# Nanobody variants against a bacterial phosphoglycerate mutase

The target is bacterial 2,3-bisphosphoglycerate-dependent phosphoglycerate mutase.

Target sequence: MAKLVLVRHGKSEWNKQNRFTGWVDVDLAPEGIEEAKKAGQKLKEAGFCFDICFSSYLKRAIKTGIIILEELDLLFIDHLKDWRFNERHYGALTGLNKDEVKAEVGEEKFLLYRRSYDVPPPPLSEDDKRHPRFDPHYKNFPVELLPNTESLKDNQIRAMAAFHERVAPLLVEGKDVLITAHGNTIRGMVKELDGISDEDIPKFEIATGIPRVYEFDEALHIKNVYNID

Starting nanobody (VHH), numbered sequentially along the chain: EVQLVESGGGLVQAGESLRLSCAASGSVDELHHVGWYRQPPGKQREGVAAIFSDDYRTYAESVKGRFAISKANAKNTVYLQMNSLRPEDTAVYYCKVILNGKDYWGQGTQVTVSS

Structure prediction before any mutation:
Amino acid sequence: MAKLVLVRHGKSEWNKQNRFTGWVDVDLAPEGIEEAKKAGQKLKEAGFCFDICFSSYLKRAIKTGIIILEELDLLFIDHLKDWRFNERHYGALTGLNKDEVKAEVGEEKFLLYRRSYDVPPPPLSEDDKRHPRFDPHYKNFPVELLPNTESLKDNQIRAMAAFHERVAPLLVEGKDVLITAHGNTIRGMVKELDGISDEDIPKFEIATGIPRVYEFDEALHIKNVYNID
Amino acid sequence: EVQLVESGGGLVQAGESLRLSCAASGSVDELHHVGWYRQPPGKQREGVAAIFSDDYRTYAESVKGRFAISKANAKNTVYLQMNSLRPEDTAVYYCKVILNGKDYWGQGTQVTVSS
Repeated sequence: MAKLVLVRHGKSEWNKQNRFTGWVDVDLAPEGIEEAKKAGQKLKEAGFCFDICFSSYLKRAIKTGIIILEELDLLFIDHLKDWRFNERHYGALTGLNKDEVKAEVGEEKFLLYRRSYDVPPPPLSEDDKRHPRFDPHYKNFPVELLPNTESLKDNQIRAMAAFHERVAPLLVEGKDVLITAHGNTIRGMVKELDGISDEDIPKFEIATGIPRVYEFDEALHIKNVYNID
Repeated sequence: EVQLVESGGGLVQAGESLRLSCAASGSVDELHHVGWYRQPPGKQREGVAAIFSDDYRTYAESVKGRFAISKANAKNTVYLQMNSLRPEDTAVYYCKVILNGKDYWGQGTQVTVSS
């Protein structure tokens, strides 16, 4: 029996400003730090102990992981970063205010970009300074691997690839794993794990700082799913 | 309103093969996380194999190399190919799917392996 715990990072500075964040490396707001501490305290009270932690490449997720591990007195365990757990890339919407984008493109198109499973935002041009090719985090990456936009489906595909390659073998070995990541990344993973349809996934909410637990047997059958609230 | 029906069980000799099927019907678009379980006589139900929507597959150690899980999405059907059967594989075999966070189980199909 192995446990997987998914935690969406605490509130970020751009969550407070109502901006599309994606792959921009925005830090936790003070409220987000408190959310991460509370998540760690809830996990401690529930008796959780992790063998390994994964985070995205983004500091808001990494710091949420560090804060949780500190609350659990587990700073000594391996804490691996994987870009495939990054938030959904918002393409040309990156950095823009959500209310302003809604006013410009209209509600129907805004909902498609925000909520649909397989419709990505408009892509960045190759010259756009927001493109990940200009970001030092990804300087050693082949440029063809770097997105210029992503649907939720695109995000899910890379997140589940990372899960199957790096996390699933650990769960099969009976190891308990913490993943700190992002709203869309976790929605994509939950869509696969919980069998949520394309039509229903837009309604599925991932709250910041609320741990979601999956209990697996050694054949990766899901035995139990619950939140620690 | 999802129903799962297992079939393909039966009585076989040790070393023989069987292929189980699990057909899903009702309000089902796509099978995501699908598993085969078994319940040996007088024992708890245990996981046997699982398959994800992207064809990632896992197996319990006791069946690894002998059993193969697969699916046919167009038919909403999952299969379990069981080769080199042993008397200890005797059990009622169940399929389970998770749809919108809810578990759906089949009624089970009996597999009996005689020595």

All structures and binding outcomes here are computed predictions, not measurements.

## 1. T58M

Binder T58, in CDR2, hydrogen-bonds to the backbone of target A219 and rests against L220 in the same loop. Variant T58M gives a predicted loss of affinity, so the starting design stays.

Methionine keeps the L220 contact and reaches target V172, but gives up the hydrogen bond. Binder H33 also loses its packing against target H221. The longer reach apparently does not repay these losses.

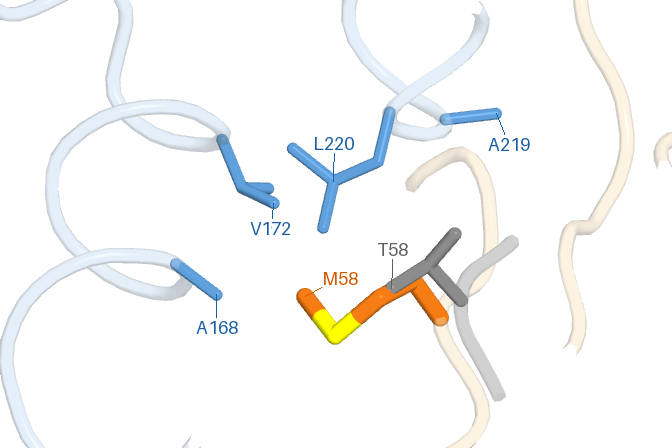
T58M near target A168, V172, A219 and L220, with the old side chain gray, the new one orange and target residues blue. Dashes in these pictures mark polar contacts in a single prediction; the discussion ignores those that don't recur across predictions.

## 2. T58V

Valine matches the shape of binder T58 but lacks the hydroxyl that bonds to the target's A219 backbone. All told, the T58V variant is predicted to bind more strongly, and it becomes the best design so far.

V58 sits against target A219 and L220. Elsewhere, binder E30 now lies near the like-charged target D198. The hydrogen bond seems dispensable when the replacement is compact, which suggests that methionine's problem is its size.

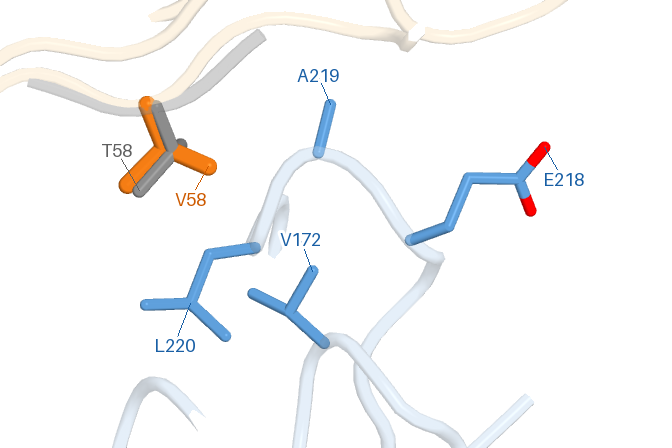
T58V beside target V172, E218, A219 and L220.

## 3. I98R

In CDR3, binder I98 lies against target D194 and I222. From what the model says, I98R likely enhances binding, and the mutation is carried forward.

Arginine packs against target D194 and V225 and forms a salt bridge with D194. The gain plausibly comes from giving that carboxylate a positive partner, while arginine's aliphatic stem still supplies packing.

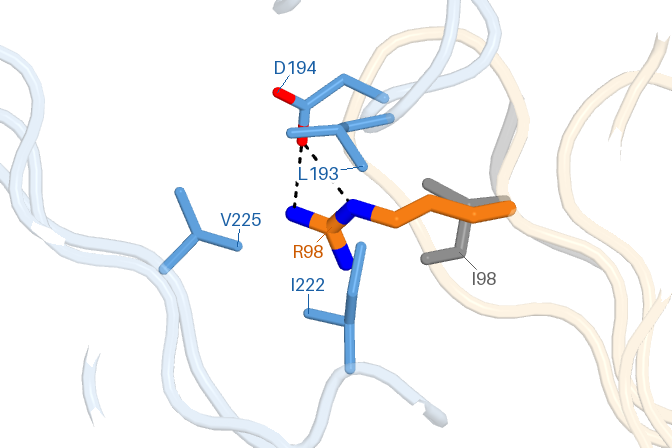
I98R with target L193, D194, I222 and V225.

## 4. V58H

Binder V58 touches target A219 and L220. Engineered into the best design so far, the V58H mutation loosens predicted binding, so valine stays.

Histidine keeps those neighbors, reaches target V172 and hydrogen-bonds to the backbone of target E218. Meanwhile, binder F52 loses contact with target M160. The ring may be bulky enough to shift CDR2, costing more than its added contacts return.

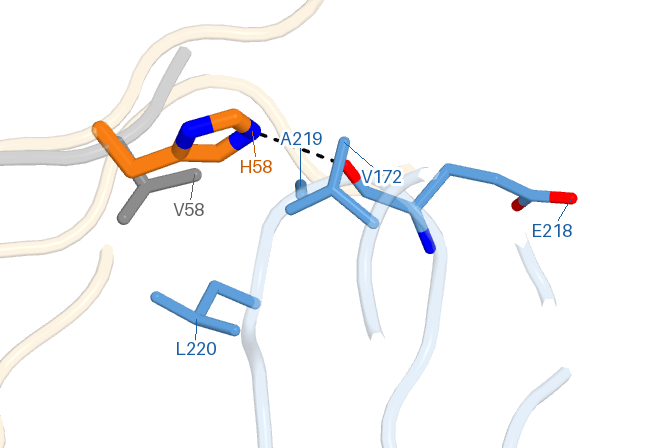
V58H among target V172, E218, A219 and L220.

## 5. G35P

Binder G35, at the end of CDR1, only grazes target H221. Variant G35P shows a drop in computed affinity and is set aside.

Proline makes fuller contact with H221, but binder F52 again parts from target M160. Proline also restricts the backbone and removes its amide hydrogen. That may strain the strand beside binder W36, whose backbone bonds to H221.

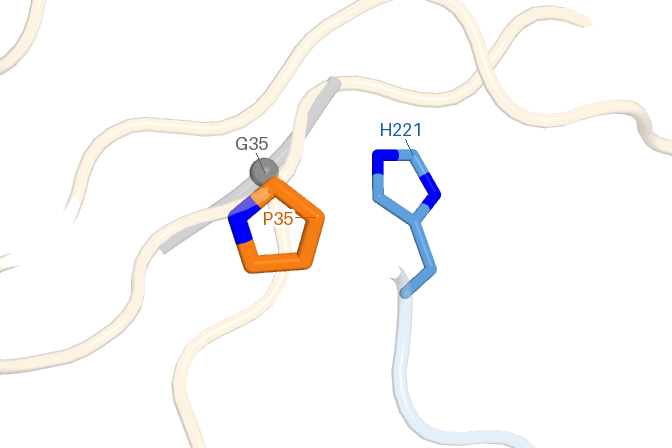
G35P next to target H221.

## 6. V58L

Leucine adds a carbon to binder V58, which contacts target A219 and L220. All told, the V58L variant binds far more weakly in the model, and valine is retained.

L58 touches target V172 and L220 but leaves A219, and binder F52 loses its own contact with L220. Methionine, histidine and leucine all extend to V172 and all fare worse despite their different chemistry. Limited room is the likeliest common cause.

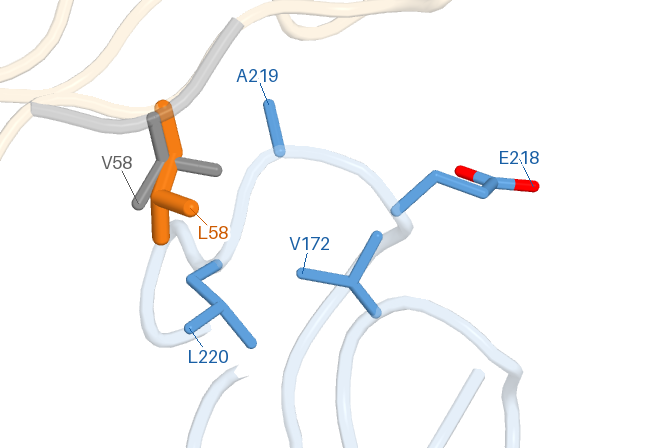
V58L alongside target V172, E218, A219 and L220.

## 7. F52R

Binder F52, in CDR2, nestles among the target's helical residues M160, H164 and E192 and its loop residue L220. According to the model, F52R likely diminishes binding greatly, and it is not kept.

The variant cannot be placed reliably on the target, so its contacts are unknown. Nearby E192 could in principle pair with arginine, but this partly hydrophobic site probably needs the ring's packing and tolerates a buried charge poorly.

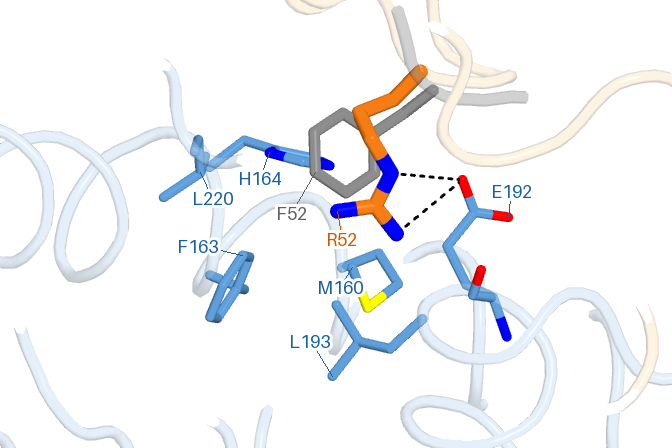
F52R with target M160, F163, H164, E192, L193 and L220.

## 8. E30R

Binder E30, in CDR1, holds a negative charge close to target D198. Introduced into the best design so far, E30R tightens predicted binding and joins T58V and I98R.

R30 forms a salt bridge with D198. Binder D29 also gains contact with target S197, and binder N100 gains a hydrogen bond to target D200. Turning repulsion into attraction seems to outweigh the arginine's closeness to the positive target K191.

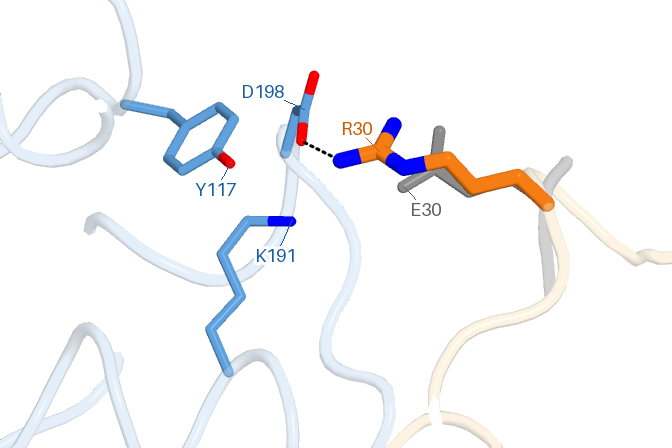
E30R near target Y117, K191 and D198.

## 9. L99N

Binder L99, in CDR3, makes only glancing contact with target D194 and G195. Variant L99N comes out near parity in predicted affinity, so leucine stays.

Asparagine is just as loosely engaged with the same residues. This side chain probably contributes little to the interface, whether nonpolar or polar.

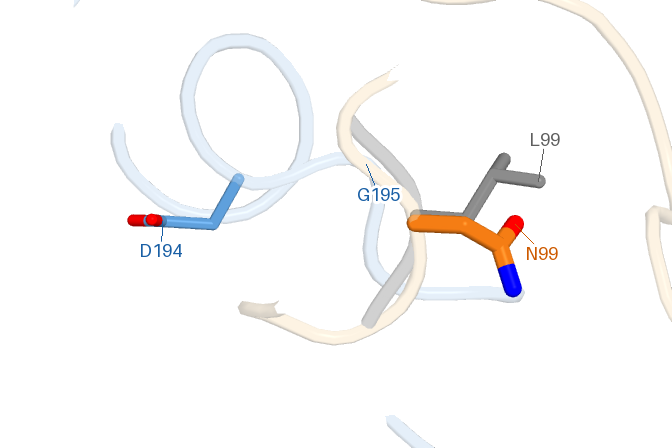
L99N beside target D194 and G195.

## 10. S53I

Binder S53, in CDR2, hydrogen-bonds to target E192 through both its backbone and its hydroxyl. Overall, the S53I variant is predicted to bind far more weakly and is dropped.

Isoleucine keeps the backbone bond but sets a hydrocarbon against the glutamate. Binder H32 picks up a hydrogen bond to E192, apparently without compensating. The carboxylate seems to need a small polar partner at position 53.

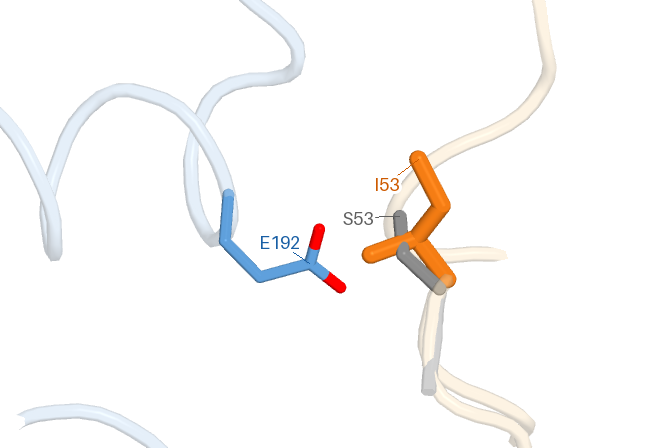
S53I next to target E192.

## 11. H32F

Binder H32, in CDR1, leans on target G195. The model suggests that H32F has essentially no effect on binding, and histidine remains.

Phenylalanine touches target E192 as well as G195. However, binder D29 loses contact with target S197, and binder N100 loses its bond to target D200. These gains and losses may roughly cancel.

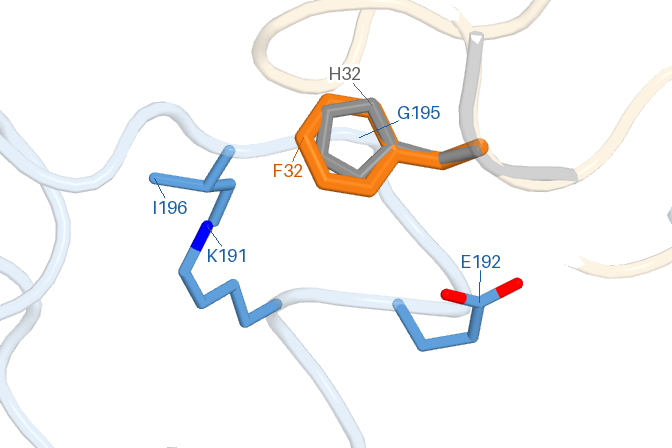
H32F with target K191, E192, G195 and I196.

## 12. A50T, R98Y and L99I

Binder A50, in CDR2, lightly brushes target A219, L220 and H221. Binder R98 makes the salt bridge to target D194, while its neighbor L99 skims target D194 and G195. Engineered together into the best design so far, these mutations loosen modelled binding, and none is kept.

T50 hydrogen-bonds to H221 and the A219 backbone, and I99 stays peripheral. Y98 lies against target D194 and V225 without a salt bridge. Binder H32 gains a bond to target E192, but binder N100 loses its bonds to target G195, S197 and D200. A weakened CDR3 network is a plausible cause, though no single mutation can be blamed.

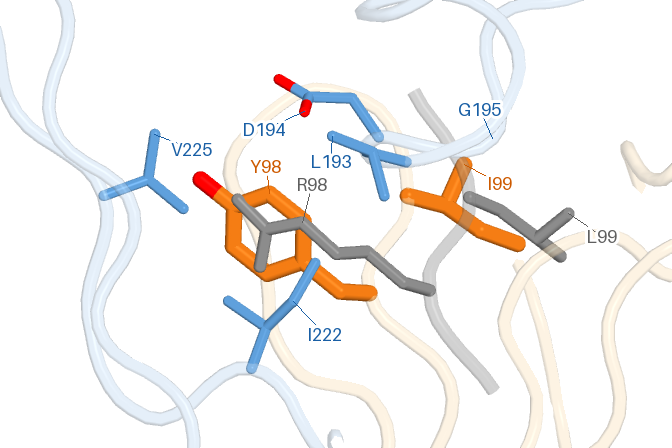
R98Y and L99I near target L193, D194, G195, I222 and V225.

## 13. D29S, A50T and S53Q

Binder D29, in CDR1, touches target S197. Binder A50 sits at the edge of target A219 to H221, and binder S53 bonds to target E192. The variant carrying D29S, A50T and S53Q shows a large loss of predicted affinity and is discarded.

No dependable binding geometry emerges, so contacts cannot explain the result. Losing serine 53 would fit with the S53I outcome, but the other mutations may contribute.

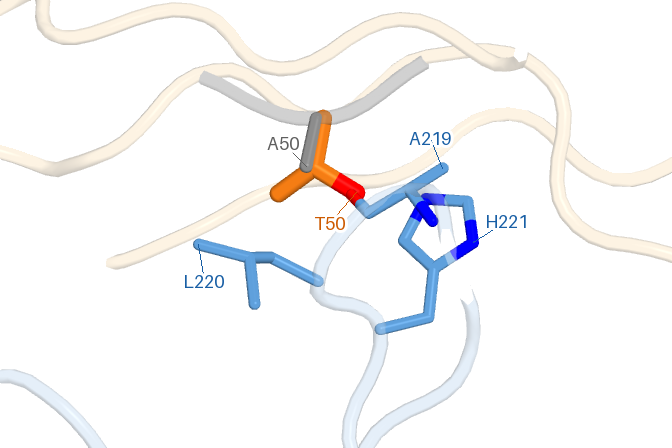
A50T near target A219, L220 and H221, with the variant laid onto the earlier design's pose.

## 14. D29Q, H32T and H33T

In the binder's CDR1, D29 contacts target S197 and H32 contacts target G195. Binder H33 bonds to the backbone of target L220 and lies against H221 and I222. All told, this variant is expected to bind far more weakly, and the best design so far is unchanged.

Q29 only grazes target E199, while T32 keeps the G195 contact. T33 leaves the L220 to I222 loop and bonds instead to the backbone and side chain of target E192. Losing histidine's hold on that loop may matter most, although this variant does not isolate it.

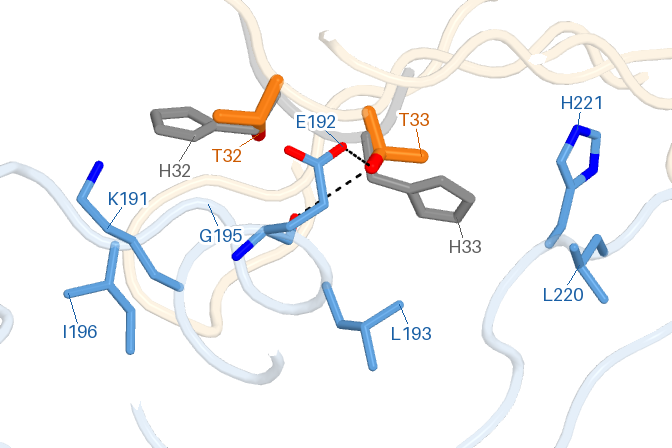
H33T and H32T among target E192, G195, L220, H221 and their neighbors.

## 15. V34A, R57S and V58G

Binder V34 in CDR1 and R57 in CDR2 have no persistent contact with the target, while binder V58 touches target A219 and L220. From what the model says, the combination likely enhances binding, and all three mutations are carried forward.

A34 stays out of contact, S57 just brushes L220, and G58 only skims A219 and L220. The new packing appears elsewhere: binder Y37 meets target K223, binder A50 meets target H221, and binder F52 meets target F163. Smaller side chains may let the surrounding surface settle closer. This fits the poor showing of bulky residues at 58, but the credit belongs to the set.

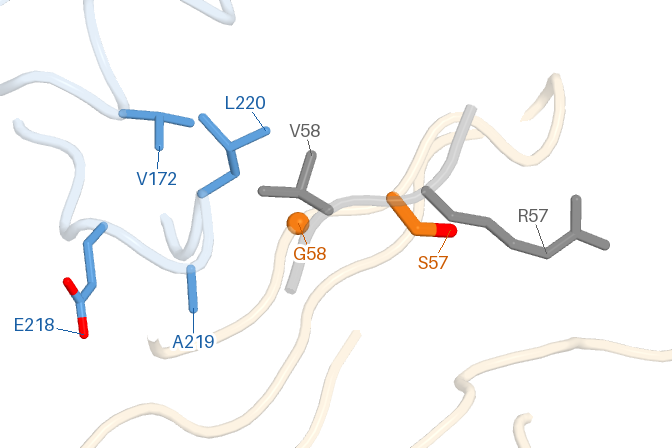
V58G and R57S beside target V172, E218, A219 and L220.

## 16. D29R, A50P and L99I

Binder D29 touches target S197 and lies near the like-charged D198. Binder A50 now rests on target H221, and binder L99 skims target D194 and G195. Built into the best design so far, these mutations sharply loosen predicted binding and are not adopted.

P50 contacts target A219, L220 and H221, I99 remains marginal, and R29 only brushes target E199. Binder R30 moves away from target K191 and loses its D198 salt bridge, and binder H33 loses its bond to the L220 backbone. Adjacent arginines may rearrange CDR1, or proline may distort the start of CDR2. The effects cannot be separated here.

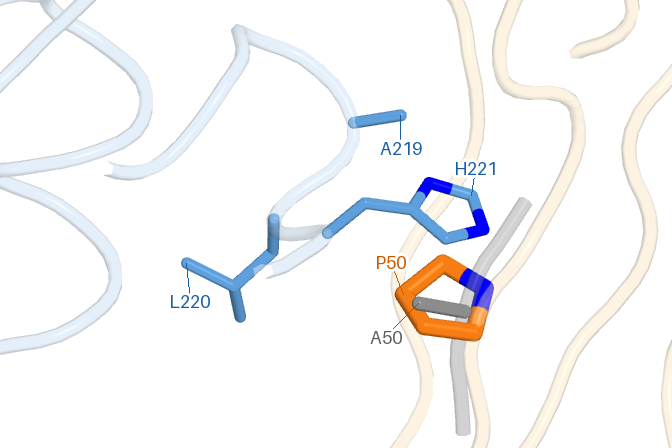
A50P with target A219, L220 and H221.

## The final design

The best design overall is variant 15, which differs from the start by E30R, V34A, R57S, T58G and I98R. It is predicted to bind far better than the starting nanobody, and its interface is modelled with confidence.

Final sequence: EVQLVESGGGLVQAGESLRLSCAASGSVDRLHHAGWYRQPPGKQREGVAAIFSDDYSGYAESVKGRFAISKANAKNTVYLQMNSLRPEDTAVYYCKVRLNGKDYWGQGTQVTVSS

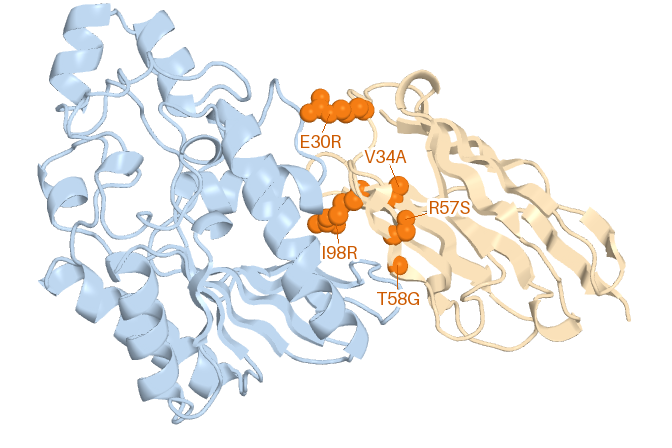
The whole final complex, with the target pale blue, the binder pale orange and side chains that differ from the start as orange spheres.

## What this target wants from a binder

The predictions favor an aromatic residue beside a small hydrogen-bond donor in CDR2. Binder F52 sits among target F163, H164, E192, L193 and L220, and binder S53 bonds to E192. Arginine at 52 and isoleucine at 53 each carry a large predicted cost.

They also favor positive side chains facing the target's aspartates, with binder R30 at D198 and binder R98 at D194. Each improves predicted binding as a single mutation. Placement seems to matter, since a variant that includes arginine at 29 loses the D198 bridge.

The target's L220 to K223 stretch is held by binder H33, Y37, A50 and K96, together with the backbones of W36 and A49. Binder D54 and Y56 engage target H164, and the backbones of binder N100 and G101 pair with target D194. None of these positions is tested alone, so their importance is inferred mainly from the modelled contacts. Binder positions 32 and 99 look more permissive, accepting phenylalanine and asparagine respectively with little change.

Position 58 does best with a small residue: valine, or glycine in company with A34 and S57. The predictions disfavor larger side chains there and proline at 35, even though each adds a local contact. Added contacts are best avoided when they come at the expense of F52 packing, the H33 hold on the target loop or the salt bridges.